Mutating an antibody Fv against a DUF3168 domain-containing protein

The binder covers a surface of the DUF3168 domain-containing protein made of helices, a short strand and the loops beside them. Charged and polar side chains dominate it, with small nonpolar patches between them. Nothing here is measured in a lab: a computer model predicts every structure and judges the effect of each mutation.

Target sequence: MKTENEIERDFYTLVKNSDLGAAIRGTVYRSEMRPANADSEDLIVKFLAGTDEQIQTGTVILNIYVPDIDFQDGRKVEDKERIGTLQSLIREFIKNCDSVDYDIKSDGTPYSSQNPDIEQHLIVSRIKFKRFSNE

Starting Fv: VH: QVQLVQSGAEVKKPGSSVKVSCKASGYTFKFRMIHWVRQAPGQGLEWIGWILPGIGITEYNEKFKGKATITADESTNTAYMELSSLRSEDTAVYYCARRDKGGALDYWGQGTLVTVSS VL: DIQMTQSPSTLSASVGDRVTITCRSSQSLNPEDALDSIEWYQQKPGKAPKLLIYKATSLKSGVPARFSGSGSGTEFTLTISSLQPDDFATYYCFQSLSHPYTFGQGTKVEVK

The predicted pose of the binder on its target:
Amino acid sequence: MKTENEIERDFYTLVKNSDLGAAIRGTVYRSEMRPANADSEDLIVKFLAGTDEQIQTGTVILNIYVPDIDFQDGRKVEDKERIGTLQSLIREFIKNCDSVDYDIKSDGTPYSSQNPDIEQHLIVSRIKFKRFSNE
Amino acid sequence: QVQLVQSGAEVKKPGSSVKVSCKASGYTFKFRMIHWVRQAPGQGLEWIGWILPGIGITEYNEKFKGKATITADESTNTAYMELSSLRSEDTAVYYCARRDKGGALDYWGQGTLVTVSS
Amino acid sequence: DIQMTQSPSTLSASVGDRVTITCRSSQSLNPEDALDSIEWYQQKPGKAPKLLIYKATSLKSGVPARFSGSGSGTEFTLTISSLQPDDFATYYCFQSLSHPYTFGQGTKVEVK
Repeated sequence: MKTENEIERDFYTLVKNSDLGAAIRGTVYRSEMRPANADSEDLIVKFLAGTDEQIQTGTVILNIYVPDIDFQDGRKVEDKERIGTLQSLIREFIKNCDSVDYDIKSDGTPYSSQNPDIEQHLIVSRIKFKRFSNE
Repeated sequence: QVQLVQSGAEVKKPGSSVKVSCKASGYTFKFRMIHWVRQAPGQGLEWIGWILPGIGITEYNEKFKGKATITADESTNTAYMELSSLRSEDTAVYYCARRDKGGALDYWGQGTLVTVSS
Repeated sequence: DIQMTQSPSTLSASVGDRVTITCRSSQSLNPEDALDSIEWYQQKPGKAPKLLIYKATSLKSGVPARFSGSGSGTEFTLTISSLQPDDFATYYCFQSLSHPYTFGQGTKVEVK
């Protein structure tokens, strides 16, 4: 049985070593580790919730901060092309994840939302997992 | 075993284009990024970009946008990099490479020398 | 962009010498409680680069134990404990933390 910190680290490693992680223009972080003043495209891995049973199950969130782009009228707007690309990469990561310890699947379609406090949009992907011990 | 086999050396005139191939074997081609790296004569290595063949998504080092175009053909398990409007400073060895499970570039093609001269 | 600066650019050595190559990054390659996103590659003339070390300190399977990596954050070292004839080559550090990915300028280890 693993703690939530250990499961989050496992998912961080899975993402960082994957092609999804390689595609991030900025940095892949664990939860709360992205600097407060960051303005780059970054991916954050966060353990959300889990069960403490013989087969551990739970949810991990991937949050991707995507910088807004300039619109012709001077506003900062959603970078729809980049967000679409990253959503496709998230789907491939989930589909092709090869871990002996975890089965994963999408918990809903990845979506984006405006971050009202900064000039960025946030992609949110919820991943359900089942953890198996490699005994 | 994972193998990346590249096309042979090319000699090109300024203003023309060249398309370098990288044929992959030993793994499921569409599921893994292919990276491209260049090395000018007597110089170090530079990362150009990558393609994920299954969905055709690419990323480029800004330095090479407009110069390099990376594509892939799943039916032949081959990635391509096309260099346009060739100039003498484009003379280099061009490598394709793939990351291993640990996230490092462990599989490399043998390199393709592109020489641009009049 | 993250700049990777190697030193020295050229190093003359004899078989049996301890060789140390340093690489400095313009920003930390360790995003807090994570492994450093740095690799070391060996390249011989006319050949593709060969992976030696990943995540700063992890030796790639099949690479001789005389190679080791150390350091964290912004300063990293590749060490060859007892240089062998096969080790005369050029060595590159490489960061894969953020785009664009960048190599150091290289360190040539040559016969004294």

Numbering runs sequentially along each chain and follows no antibody scheme. Binder residues are marked VH or VL, and unmarked residues belong to the target. Each variant is compared with the parent sequence, meaning the best design so far.

At the start, VH Met33 and VH Trp50 cover Ala23, while VH Ile55 and VH Ile57 lie against the helix bearing Leu89. VH Glu59 pairs with Arg25 and Arg82, and VH Arg99 reaches the backbone of Lys16. CDR-L1 extends toward Arg9, Tyr12 and Tyr29, and CDR-L3 follows the stretch from Ala22 to Thr27.

When you put VH Phe31 to Asn into CDR-H1, predicted affinity for the target rises. The phenylalanine rests against Asn96, whereas the asparagine only grazes Asp19, Glu92 and Asn96. The contacts alone do not explain the gain, though a small amide may suit these polar neighbors better than a hydrophobic ring. This variant becomes the parent sequence.

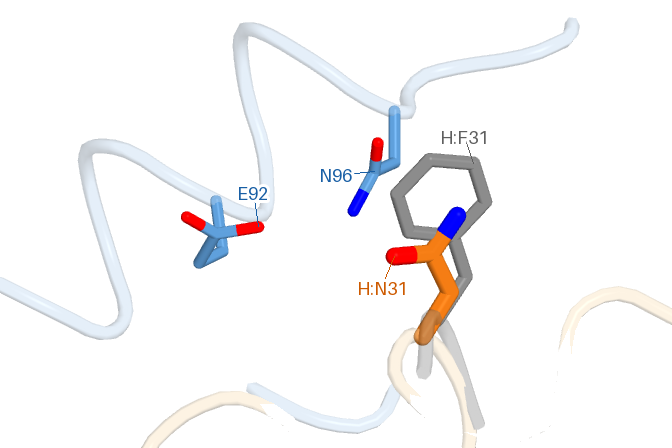
VH Phe31 to Asn beside Glu92 and Asn96, with the old side chain in gray, the new one in orange and target residues in blue. These views use one predicted model apiece and draw its polar contacts as dashes; only those that persist from model to model count as bonds in the text.

For this binder, VH Asp100 to Asn in CDR-H3 is predicted to hinder binding severely. The aspartate only brushes Asn17, and the asparagine makes no lasting contact. Elsewhere, VH Arg99 gains a salt bridge to Asp19 but loses its hydrogen bond to the Lys16 backbone, and the backbone hydrogen bond between VH Met33 and Asp19 disappears. Since the two side chains are nearly the same shape, the negative charge may help organize the loop. The aspartate stays.

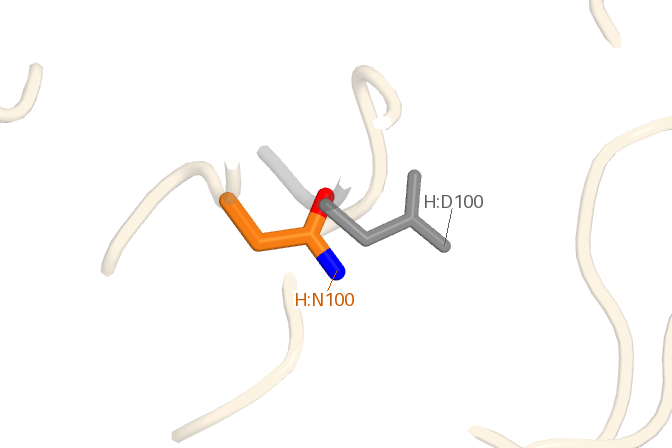
VH Asp100 to Asn, with no target residue near enough to draw.

Per the model, VL Ser98 to Asn in CDR-L3 probably does not alter affinity for the target. Both small polar residues sit against Gly26, which has no side chain for the amide to engage. With nothing gained, the parent sequence keeps serine.

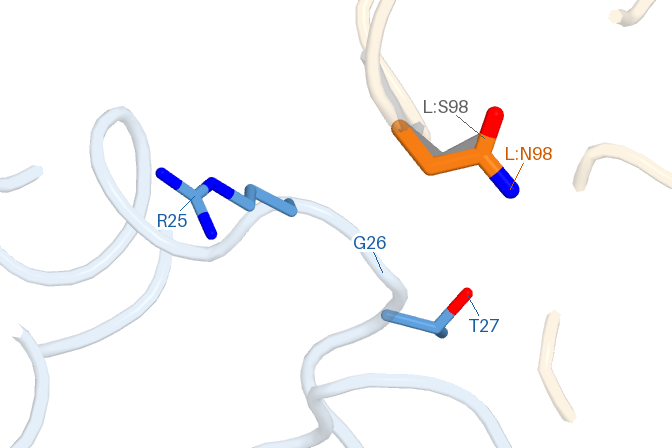
VL Ser98 to Asn near Arg25, Gly26 and Thr27.

With VL Glu32 to Ser in CDR-L1, predicted affinity goes up. In the parent sequence, the glutamate hardly reaches the target's Met33. The serine nestles against Tyr12, Arg30 and that methionine, and hydrogen bonds to the Arg30 backbone. VL Ala34 also gains a backbone hydrogen bond to Arg9, and VH Arg99 a salt bridge to Asp19. A short, uncharged side chain seems to let the loop settle closer. The mutation joins VH Asn31 in the new parent sequence.

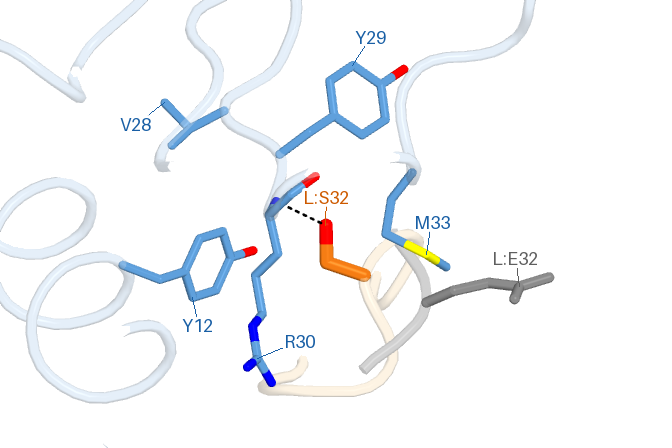
VL Glu32 to Ser among the target's Tyr12, Val28, Tyr29, Arg30 and Met33.

VH Gly103 to Leu in CDR-H3 is expected to hinder binding. The leucine presses on Asn17, which the glycine only skims. However, VH Arg32 loses its salt bridge to Asp19, VH Met33 loses its backbone hydrogen bond to the same residue, and VH Ile55 leaves Ser88. The added bulk may shift how VH sits, at a cost the local contact cannot repay. Glycine is retained.

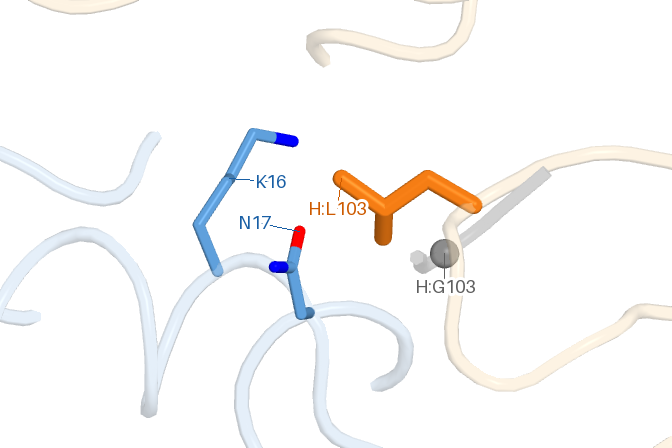
VH Gly103 to Leu beside Lys16 and Asn17.

According to the model, VH Lys101 to Glu in CDR-H3 probably leaves affinity unchanged. The lysine forms a salt bridge with Asp98, while the glutamate gives that up and makes only glancing contact with Asn17. Tolerance of a full charge reversal suggests that this bridge contributes little, as is common for ion pairs exposed to water. The parent sequence is unchanged.

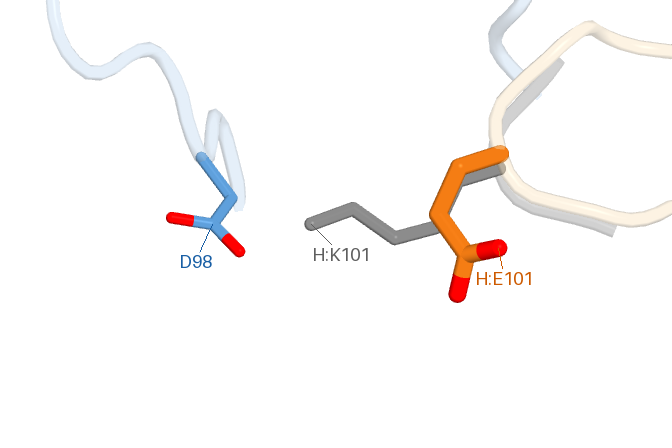
VH Lys101 to Glu, shown with Asp98.

When you put VH Asp106 to Ala into CDR-H3, predicted affinity holds. Neither residue makes sustained contact with the target. Unlike the charge on VH Asp100, this one appears dispensable, but removing it brings no advantage and the mutation is not kept.

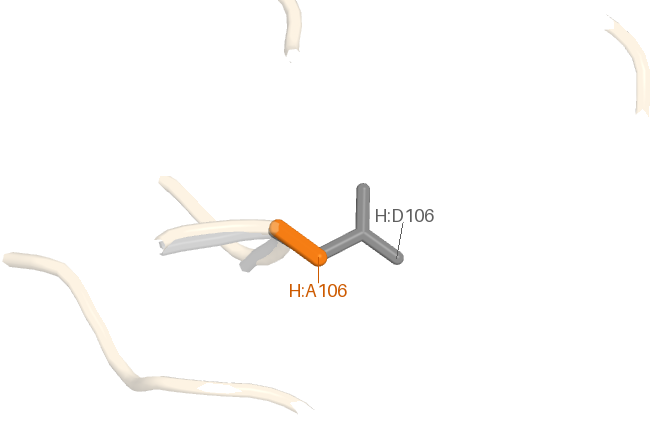
VH Asp106 to Ala, with no target residue within drawing range.

For this binder, VH Gly102 to Gln in CDR-H3 is binding-neutral in the prediction. Glycine and glutamine both only graze Asn17. The position apparently has room for a longer polar side chain but offers it no firm partner, and the parent sequence stays as it is.

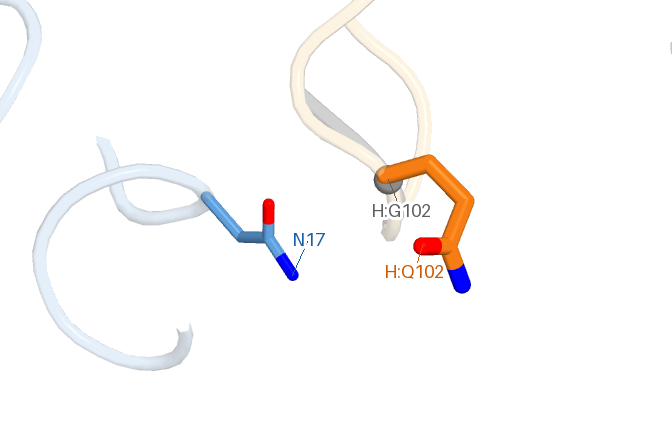
VH Gly102 to Gln near Asn17.

Per the model, VL Leu97 to Gly in CDR-L3 probably lowers affinity for the target. The leucine lies against Thr27, and glycine leaves only faint contact with Gly26 and Thr27. CDR-L1 rearranges too: VL Asn30 picks up contacts with Tyr12, Thr27 and Val28, while VL Ala34 lets go of Arg9 and Tyr12. The salt bridge from VH Arg99 to Asp19 also breaks. The leucine, which stays, may both cover the strand and support the neighboring loop.

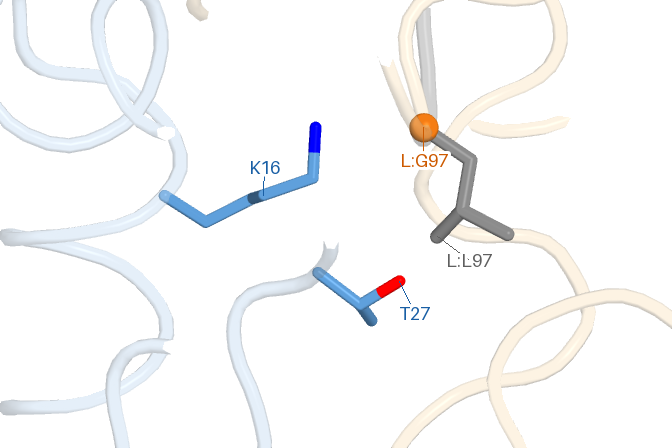
VL Leu97 to Gly, shown with Lys16 and Thr27.

With VH Lys101 to Ser in CDR-H3, computed affinity stays level. The Asp98 salt bridge is lost again, and the serine just skims Asn17. Positive, negative and small neutral side chains all fare alike here, strengthening the inference that the bridge is optional. Lysine remains in the parent sequence.

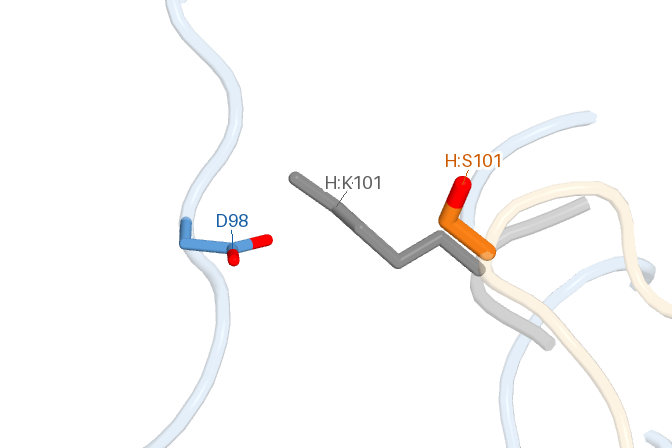
VH Lys101 to Ser, shown with Asp98.

VL Pro31 to Phe in CDR-L1 is predicted to be binding-neutral. The proline rests on Tyr29, and the phenylalanine keeps that contact while also reaching the target's Met33. VL Asp33 gains a salt bridge to Arg9, but VL Ser32 loses its contact with Tyr12 and its hydrogen bond to the Arg30 backbone. Gains and losses seem to cancel, so the mutation is not adopted.

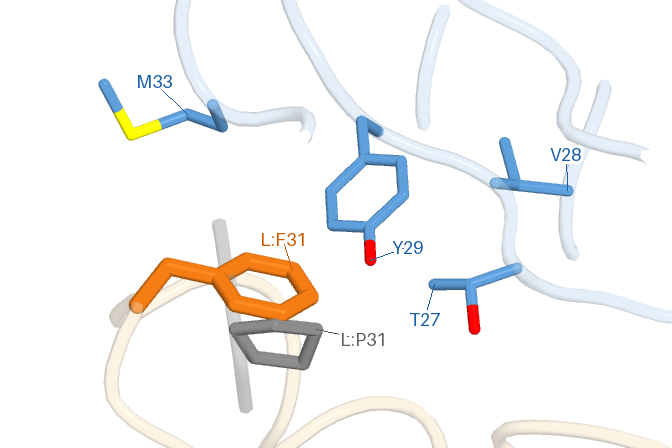
VL Pro31 to Phe beside the target's Thr27, Val28, Tyr29 and Met33.

In the model, VH Glu59 to Lys in CDR-H2 probably lowers affinity a great deal. The glutamate lies along Arg25 and forms salt bridges with both Arg25 and Arg82. The lysine finds no stable partner, and nearby VH Ile57 comes away from Leu89. Placing a positive charge before these arginines likely turns attraction into repulsion. The parent sequence keeps glutamate.

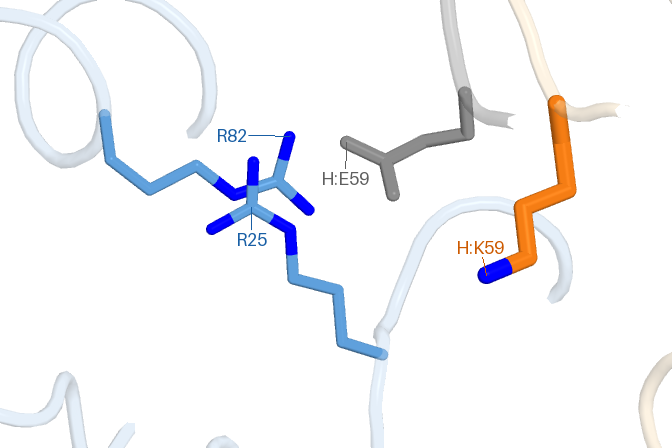
VH Glu59 to Lys, shown with Arg25 and Arg82.

When you put VH Arg99 to Ser into CDR-H3, predicted affinity falls sharply. The arginine hydrogen bonds to the backbone of Lys16 and Ser18, pairs with Asp19 and leans on Ala22. Serine keeps none of this, and VH Arg32 and VH Met33 also lose their hold on Asp19. Arginine's reach and its broad, charged head appear to tie this region together, and it stays.

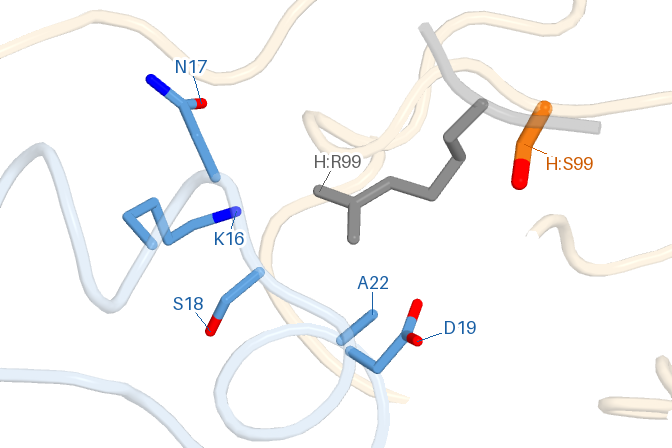
VH Arg99 to Ser near Lys16, Asn17, Ser18, Asp19 and Ala22.

For this binder, VL Pro31 to Ile in CDR-L1 hinders modelled binding. The isoleucine adds Tyr12 and Thr27 to the proline's contact with Tyr29. Across the interface, though, VH Glu59 loses its salt bridge to Arg82 and VH Arg99 its bridge to Asp19. Since phenylalanine is tolerated, proline itself is not essential; the branched isoleucine may instead tilt the binder away from useful VH contacts. The mutation is dropped.

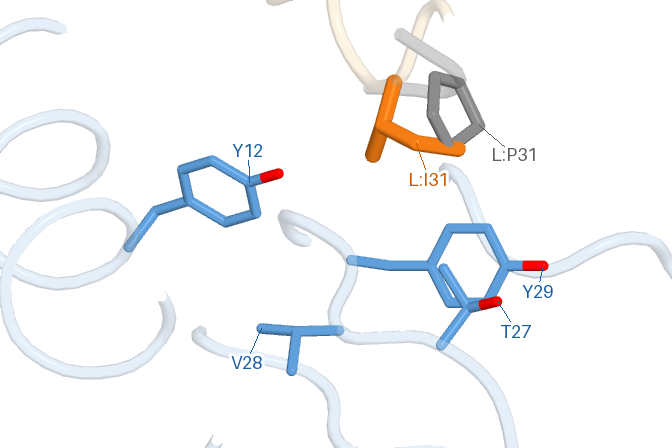
VL Pro31 to Ile beside Tyr12, Thr27, Val28 and Tyr29.

Per the model, VL Tyr101 to Trp in CDR-L3 probably has no effect on affinity. The tyrosine hydrogen bonds to the Ala22 backbone, whereas the tryptophan simply rests against that residue. VH Arg99 gains a hydrogen bond to the Asn17 backbone, and VH Glu59 loses its bridge to Arg82. The larger ring seems to fit without net benefit, so tyrosine remains.

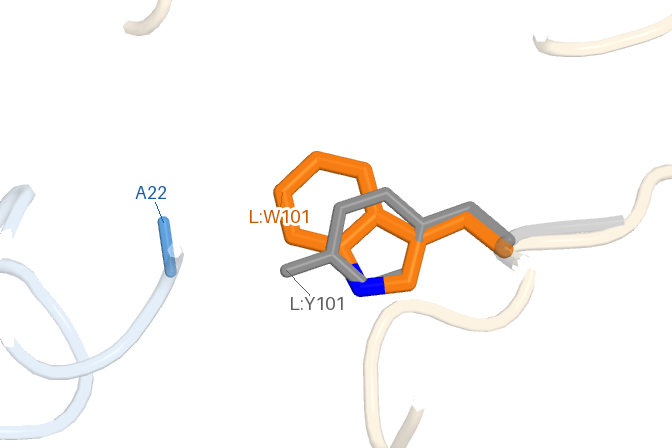
VL Tyr101 to Trp next to Ala22.

With VL Tyr101 to Phe in CDR-L3, predicted affinity holds steady. Removing the hydroxyl removes the hydrogen bond, leaving the ring against Ala22. Together with the tryptophan variant, this suggests that aromatic contact can stand in for that bond. The parent sequence is again unchanged.

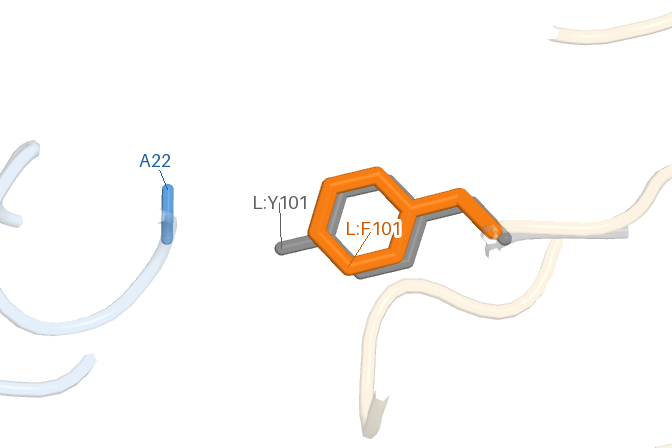
VL Tyr101 to Phe next to Ala22.

VH Gly103 to Glu in CDR-H3 is predicted to hinder binding. The glutamate loses even the glycine's faint contact with Asn17. As with leucine, VH Arg32 and VH Met33 lose their bonds to Asp19, and VH Ile55 leaves Ser88. That a charged and a hydrophobic side chain cause the same disturbance points to a need for glycine's small size or backbone freedom. Glycine stays.

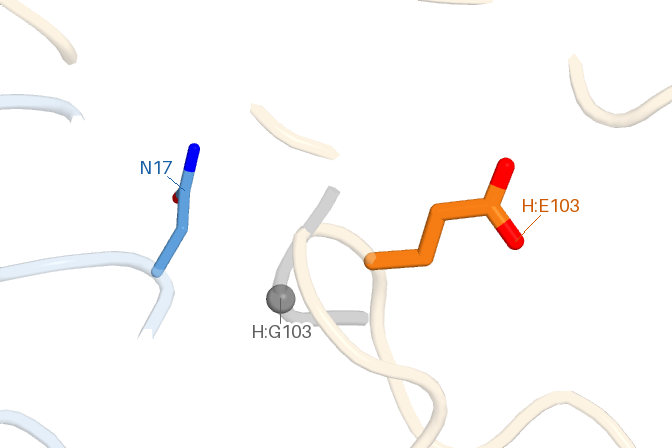
VH Gly103 to Glu near Asn17.

The best design overall carries VH Phe31 to Asn and VL Glu32 to Ser. Its interface is modelled with confidence and its predicted binding is far better than at the start, though whether it really binds is unknown.

Final Fv: VH: QVQLVQSGAEVKKPGSSVKVSCKASGYTFKNRMIHWVRQAPGQGLEWIGWILPGIGITEYNEKFKGKATITADESTNTAYMELSSLRSEDTAVYYCARRDKGGALDYWGQGTLVTVSS VL: DIQMTQSPSTLSASVGDRVTITCRSSQSLNPSDALDSIEWYQQKPGKAPKLLIYKATSLKSGVPARFSGSGSGTEFTLTISSLQPDDFATYYCFQSLSHPYTFGQGTKVEVK

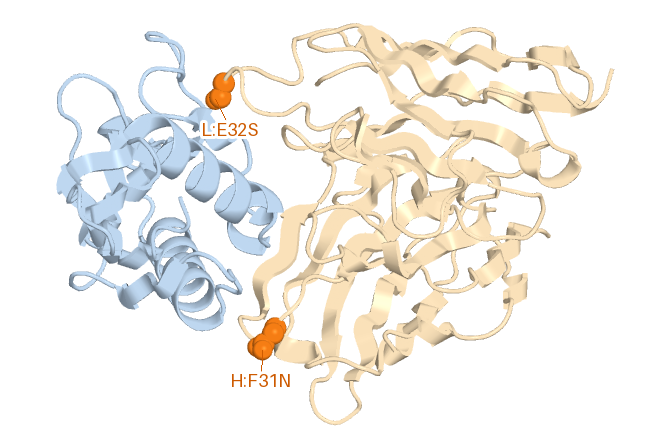
The whole final complex, with the target in pale blue, the binder in pale orange and the side chains that differ from the start as orange spheres.

Against this target, the predictions favor an acid at VH position 59 facing Arg25 and Arg82, and an arginine at VH position 99 reaching Asp19 and the nearby backbone. They also favor VH Asp100 and VH Gly103, which hardly touch the target but may shape CDR-H3. VL Leu97 supplies useful hydrophobic cover for Thr27. Small, uncharged polar residues do better than the originals at VH position 31 and at VL position 32, where serine meets the Arg30 backbone.

VH Met33, VH Trp50, VH Ile55 and VH Ile57 provide nonpolar contact around Ala23 and Leu89, and VL His99 bonds to the backbone of Ala22 and Arg25, though no variant tests these positions. VL position 101 accepts tyrosine, tryptophan or phenylalanine, and VH positions 101, 102 and 106 and VL position 98 tolerate the mutations tried without gain.

The predictions argue against a positive charge facing Arg25 and Arg82, against shortening VH Arg99 or VL Leu97, and against neutralizing VH Asp100. They also disfavor large side chains at VH position 103 and isoleucine at VL position 31, since extra local contact is a poor trade when it comes with the loss of polar bonds elsewhere.